User: The target is a metal-binding protein from Alphaproteobacteria: MTTKPRLNICTTCTASNADAPSNPRHGQTLFDRMQELCATRDLPFDLKPVECLTNCKSGCSVALNGSGKWGYVYGNVDPESMIDDLCELASKYAESEKGIVAWRERPDALRRNVIARIPPLD

The starting design is this nanobody: QVQLVESGGGSVQPGESLRLSCQASGRLSDFVVVAWYRQAPGKQRELVARIFRSGNIEYGDSAWGRFTISRDNTRNTVYLQMTSLNVEDTAVYYCNGRRLSPENTYSFESYWGRGTQVTVSS

Computed backbone of the complex, before any changes:
């Protein structure tokens, strides 16, 4: 039985295009909006809230991981405009056996948002 | 154990109104979405309305203009106000809630009530 990959969302991040933190934090808004989308869809990935992925100033930050797949960290995710894009990306990641989503297949809004990738755990 | 309990069903004549209630045994705000579904004899279960924790609302085609969903977090109850009922509204009405599992925080749990019968007879 294949375990679903996870989209991990940093709930404490401030969006990189914001001048100040918001209440709730931009990362919490991102998580809440993704959670509502996932609650009504049969999607091939799970959501996980995390408190911080990198302590980075490139918020909002998310991470994709899954068994046998490359891990990816994305930054500068905008909770106001990138919800559908993030869902599409996470779905394509889940469908990729090794977790590789080719640059041309990534949603336009997220193509340049990769911060890092991590080789699969053996 | 979390439970959802429906009430307010009954027999009415065409054109009359009913208000259904769905009371949660735990905190209603833990649910990302609470929805009303209905199933008429010989038909597939269909969405009537749903309300998200954010307050966003979606209506199914059968509810168009006649039904209103609302939520009272202090009473842990979701309501379905039904007006202008007709015989095609005869069905068992089910409450459904979805929340993240408190045990692993990344899989959704789905909770169903036992249903409440609505009969519109002419």
């Amino acid at each position: 039985m294949t375990t679903k990959p996870r989209l991990n969302i940093c709930t404490t991040c401030t969006a990189s295009n914001a001048d100040a933190p918001s209440n709730p934090r931009h990362g919490q808004t991102l998580f809440d909006r993704m959670q509502e989308l996932c609650a009504t869809r049969d999607l091939p990935f799970d959501l996980k809230p995390v408190e911080c992925l990198t302590n980075c100033k490139s918020g909002c930050s998310v991470a994709l991981n899954g068994s046998g797949k490359w891990g990816y960290v994305y930054g500068n995710v905008d909770p106001e405009s990138m919800i559908d894009d993030l869902c599409e990306l996470a779905s394509k990641y889940a469908e990729s056996e090794k977790g590789i989503v080719a640059w041309r297949e990534r949603p336009d809004a997220l193509r340049r948002n990769v911060i890092a990738r991590i080789p699969p755990l053996d | 154990q979390v439970q959802l309990v429906e009430s307010g069903g009954g027999s009415v004549q065409p054109g009359e109104s009913l208000r259904l209630s769905c009371q949660a045994s735990g905190r209603l705000s833990d649910f990302v979405v609470v929805a009303w579904y209905r199933q008429a004899p010989g038909k597939q279960r269909e969405l009537v309305a749903r309300i998200f924790r954010s307050g966003n609302i979606e209506y199914g085609d059968s509810a168009w203009g006649r039904f209103t969903i609302s939520r009272d977090n202090t009473r842990n109850t979701v309501y379905l106000q039904m007006t202008s009922l007709n015989v095609e509204d005869t069905a068992v009405y089910y409450c459904n809630g979805r929340r993240l599992s408190p045990e692993n925080t990344y899989s959704f749990e789905s909770y169903w009530g036992r249903g409440t019968q609505v009969t519109v007879s002419s």

How does it sit on the target?

Reply: All structures and outcomes here are computed, so they are plausible but untested. Numbering is sequential along each chain, with no antibody scheme.

The nanobody lies against a target helix. Val32 in CDR1 touches the target's Gln35, Glu36 and Ala39. In CDR2, Arg50 and Phe52 meet the target's Thr40, Phe52 also covers Glu36, and Arg53 and Ser54 hydrogen-bond to Gln35 and Glu36 respectively. In CDR3, Arg98 bonds to the backbone of the target's Ala39, Leu100 and Phe108 rest on the helix, and Tyr106 reaches the target's Arg6, Asp46 and Lys48. Each candidate is compared with the parent, the best design so far.

User: Is it true that tyrosine in place of Arg50, with lysine in place of Arg98, leaves binding unaffected?

Reply: Yes, predicted binding is essentially unaffected, and the parent stays. Tyrosine still touches the target's Thr40, and lysine, also long and positive, keeps the bond to Ala39's backbone. The binder's Val33 gains contact with Thr40, while Val32 loses Ala39 and Ser54 loses its backbone bond to Glu36.

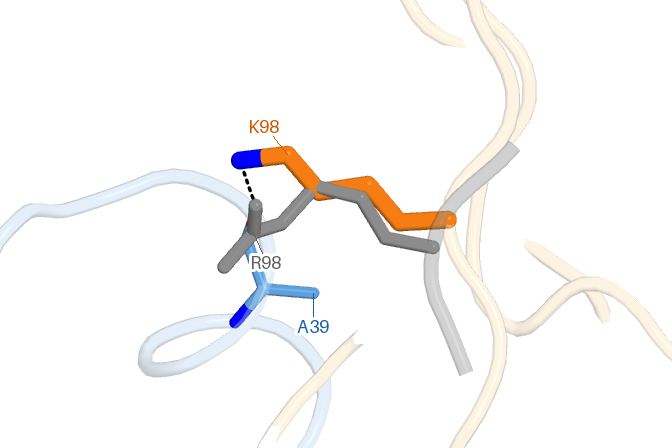
Lysine in place of Arg98 beside Ala39, with the old side chain gray, the new one orange and the target blue. Dashes in these pictures mark polar contacts in a single prediction; only those that persist from model to model count as bonds in the text.

User: Does histidine in place of Leu100 damage the interface?

Reply: Yes, binding likely suffers. Leucine lies against the target's Phe31 and Gln35, whereas the model cannot place the histidine reliably. A polar ring may be a poor partner for the oily Phe31.

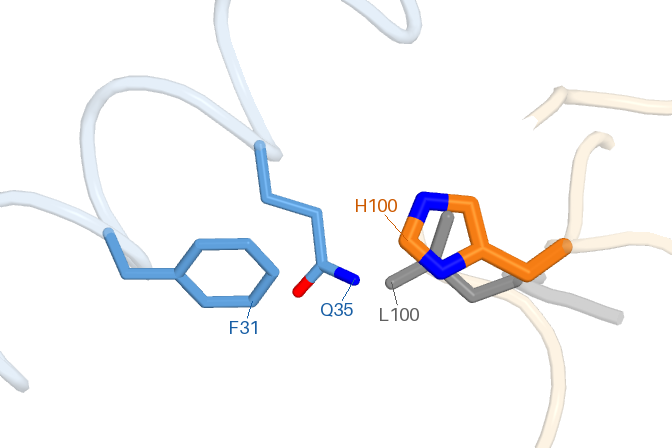
Histidine in place of Leu100, with the target's Phe31 and Gln35.

User: Is a candidate with phenylalanine in place of Tyr106 and tryptophan in place of Phe108 a better binder than the parent?

Reply: Yes, it is predicted to be better, and becomes the parent. Phe106 loses the hydrogen bond to the target's Arg6 but still touches Arg6, Asp46 and Lys48. Trp108 covers Gln35, Cys38 and Ala39 as before, while the binder's Leu100 eases off Gln35. The larger ring may bury more surface, but neither replacement can be credited alone.

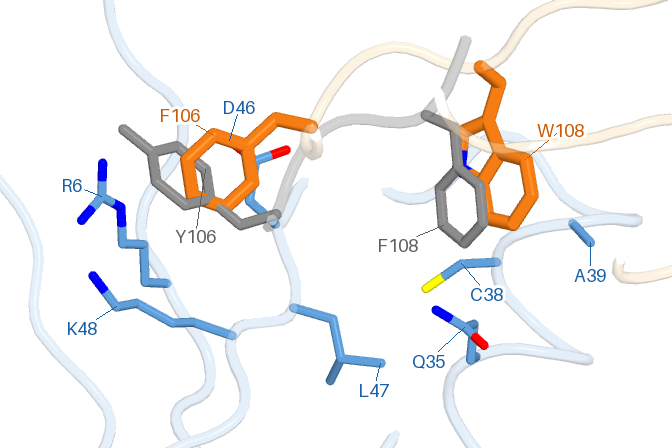
Phenylalanine in place of Tyr106 and tryptophan in place of Phe108, with the target's Arg6, Gln35, Cys38, Ala39, Asp46, Leu47 and Lys48.

User: Does leucine in place of Val32, with histidine in place of Phe52, make the binder stick better?

Reply: No, predicted binding is far worse. Both original residues press on the target's Glu36, and neither new one has a dependable position. Extra bulk at 32 or polarity at 52 could be responsible.

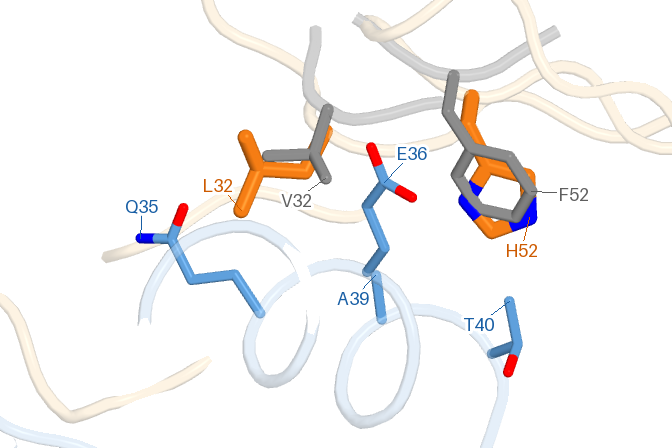
Leucine in place of Val32 and histidine in place of Phe52, with the target's Gln35, Glu36, Ala39 and Thr40.

User: Would methionine in place of Arg50 and valine in place of Phe52 leave binding unchanged?

Reply: No, it is expected to drop sharply. Both original residues touch the target's Thr40, and where their replacements sit is uncertain. Valine may be too short to span Glu36 and Thr40 as the ring does, though methionine could contribute too.

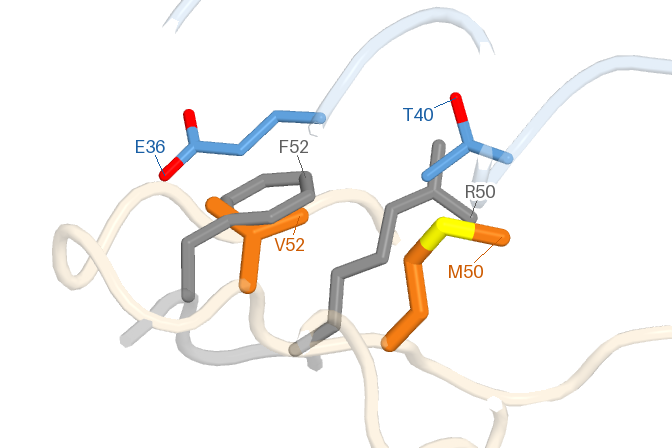
Methionine in place of Arg50 and valine in place of Phe52, with the target's Glu36 and Thr40.

User: Can you tell me whether threonine in place of Val32 harms the interface?

Reply: Yes, the model has binding weakening. Threonine touches the same target residues, Gln35, Glu36 and Ala39, so the contacts do not explain the loss. It has valine's shape with a hydroxyl for one methyl, and burying that polar group may be costly.

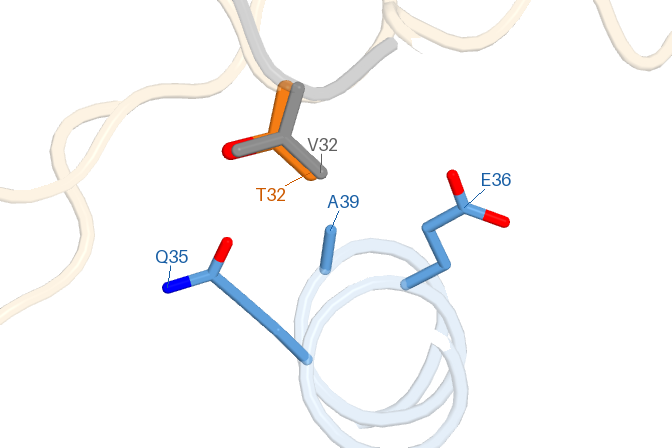
Threonine in place of Val32, with the target's Gln35, Glu36 and Ala39.

User: Is the version with only leucine in place of Val32 the better binder?

Reply: No, it is predicted to be poorer. Leucine keeps the target's Gln35 but loses Glu36 and Ala39, and the binder's Arg53 loses its bond to Gln35. New hydrogen bonds, from the binder's Asn56 to Glu36 and Trp108 to Cys38's backbone, do not compensate. With the threonine result, this suggests a spot suited to something both small and nonpolar.

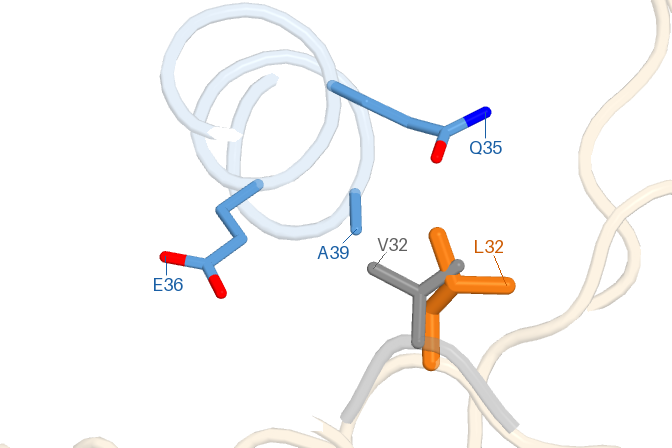
Leucine in place of Val32, with the target's Gln35, Glu36 and Ala39.

User: Does valine in place of Trp108 tighten the hold on the target?

Reply: No, computed binding is much worse. Tryptophan spreads across the target's Gln35, Cys38 and Ala39, while valine has no trustworthy placement. It is nonpolar but probably too small to cover that stretch of helix.

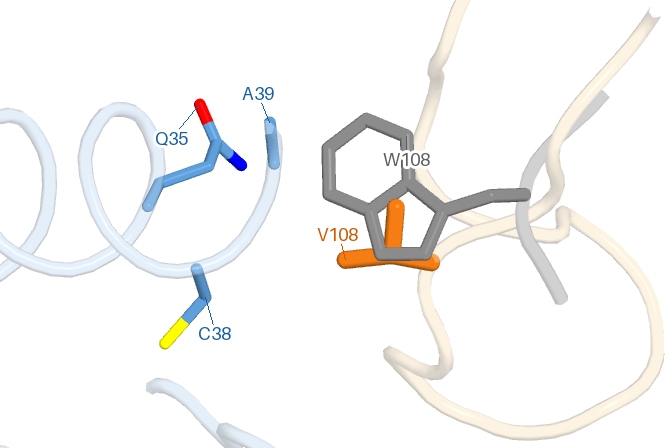
Valine in place of Trp108, with the target's Gln35, Cys38 and Ala39.

User: Is binding unaffected by tyrosine in place of Phe52 and phenylalanine in place of Leu100?

Reply: No, it is predicted to fall steeply. In the parent, Phe52 rests on the target's Glu36 and Thr40, and Leu100 only grazes Gln35. The model settles on no position for either replacement. Both add bulk, so crowding at either site is possible.

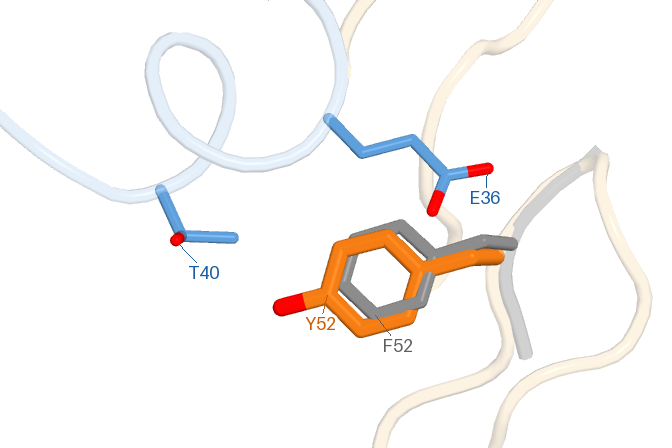
Tyrosine in place of Phe52, with the target's Glu36 and Thr40.

User: Does asparagine in place of Arg50 hurt the interface?

Reply: No, binding likely holds, though the parent stays. The shorter side chain only brushes the target's Thr40, and the binder's Asn56 gains a hydrogen bond to Glu36. Arginine's length and charge seem dispensable, which points toward position 52 in the earlier methionine and valine candidate.

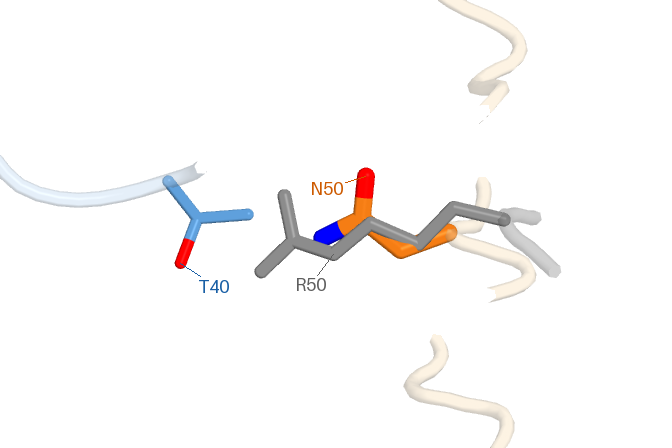
Asparagine in place of Arg50, with the target's Thr40.

User: Does the candidate with lysine in place of Ser107 outdo the parent?

Reply: Yes, it is the better binder in the model, and is carried forward. Neither serine nor lysine makes a lasting target contact at this CDR3 position, so the contacts leave the gain unexplained. Attraction to acidic target residues is one possibility.

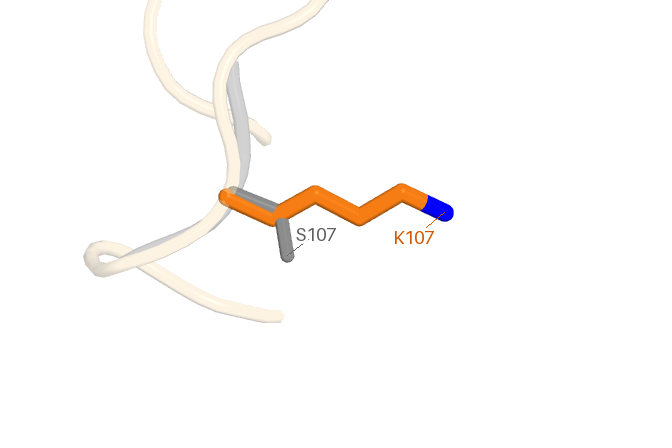
Lysine in place of Ser107, with no target residue close enough to be drawn.

User: Does alanine in place of Val33, with asparagine in place of Arg98, improve the grip?

Reply: No, predicted binding is far weaker. In the parent, Val33 touches the target's Thr40 and Arg98 bonds to Ala39's backbone. Neither replacement can be located with confidence. Both are shorter and may fail to reach, but their effects cannot be separated.

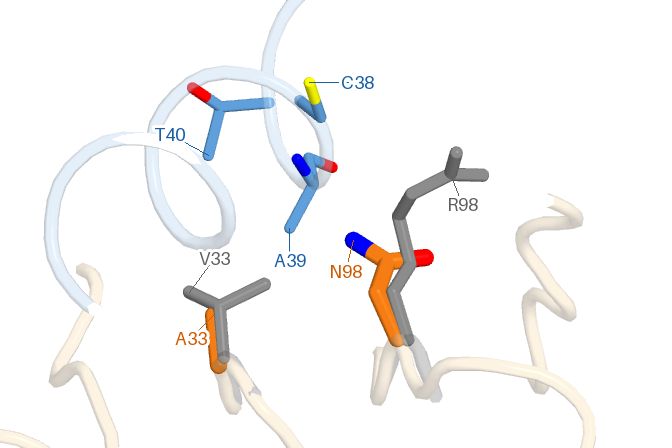
Alanine in place of Val33 and asparagine in place of Arg98, laid onto the parent's pose, with the target's Cys38, Ala39 and Thr40.

User: Is it true that glutamate in place of Asn56 and glutamine in place of Trp108 make no difference?

Reply: No, a large drop is expected. Asn56 skims the target's Arg33 and Glu36, Trp108 covers the helix, and the new residues' positions are unresolved. Losing the ring is a plausible cause, given the result with valine at 108, but glutamate might also repel Glu36.

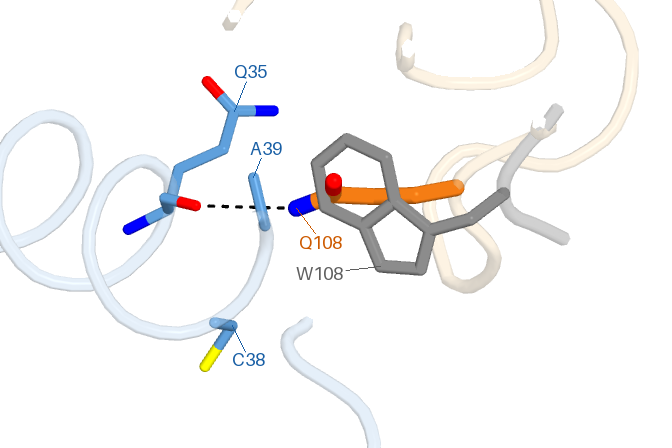
Glutamine in place of Trp108, with the target's Gln35, Cys38 and Ala39.

User: Does tryptophan in place of Phe106 damage the interface?

Reply: No, it likely benefits binding, and this becomes the parent. The ring leaves the target's Arg6 and Asp46, keeps Lys48, and gains Phe31 and Pro49. The binder's Leu100 now nestles against Phe31, Gln35 and Leu47. The larger ring seems to exchange charged neighbours for a nonpolar cluster.

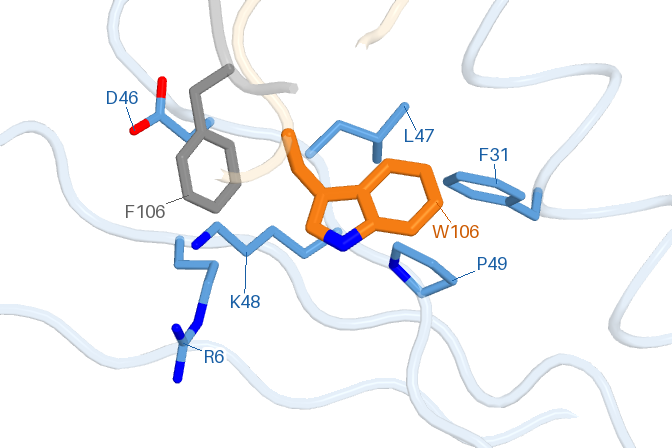
Tryptophan in place of Phe106, with the target's Arg6, Phe31, Asp46, Leu47, Lys48 and Pro49.

User: Is the version with arginine in place of Ser54 a better binder?

Reply: No, it is modelled as poorer. Serine hydrogen-bonds to the target's Glu36 through both backbone and side chain. Arginine forms a salt bridge with Glu36 instead, but sits near the target's positive Arg33. Repulsion and the lost bonds probably outweigh the new pairing.

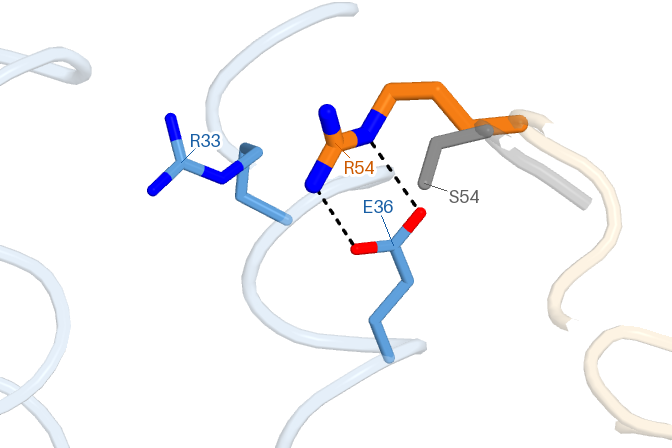
Arginine in place of Ser54, with the target's Arg33 and Glu36.

User: Which design is best overall?

Reply: The one carrying Trp106, Lys107 and Trp108: QVQLVESGGGSVQPGESLRLSCQASGRLSDFVVVAWYRQAPGKQRELVARIFRSGNIEYGDSAWGRFTISRDNTRNTVYLQMTSLNVEDTAVYYCNGRRLSPENTWKWESYWGRGTQVTVSS

It is predicted to bind far better than the start, with moderate confidence in the interface. In this structure, Lys107 forms a salt bridge with the target's Asp46, which may explain its benefit.

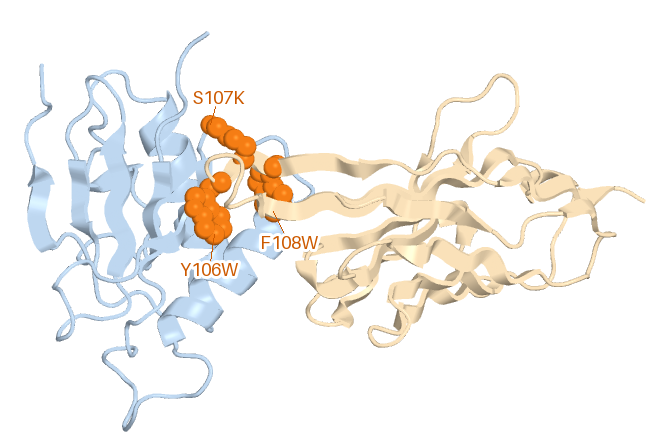
The final complex, with the target pale blue, the binder pale orange and side chains differing from the start as orange spheres.

User: What does this target want from a binder?

Reply: The predictions favor broad rings in CDR3: tryptophan at 106 against the target's Phe31, Lys48 and Pro49, and a large aromatic at 108 over Gln35, Cys38 and Ala39. They also favor leucine at 100 beside Phe31, and lysine at 107 near Asp46.

Along the helix, they favor small, nonpolar valine at 32, with Arg53 and Ser54 bonding to the target's Gln35 and Glu36. Phenylalanine at 52 and a long positive side chain at 98 look worth keeping, though those positions change only in paired replacements. Position 50 appears tolerant.

They argue against a larger or polar residue at 32, histidine at 100, arginine at 54 beside the target's Arg33, and giving up the ring at 108.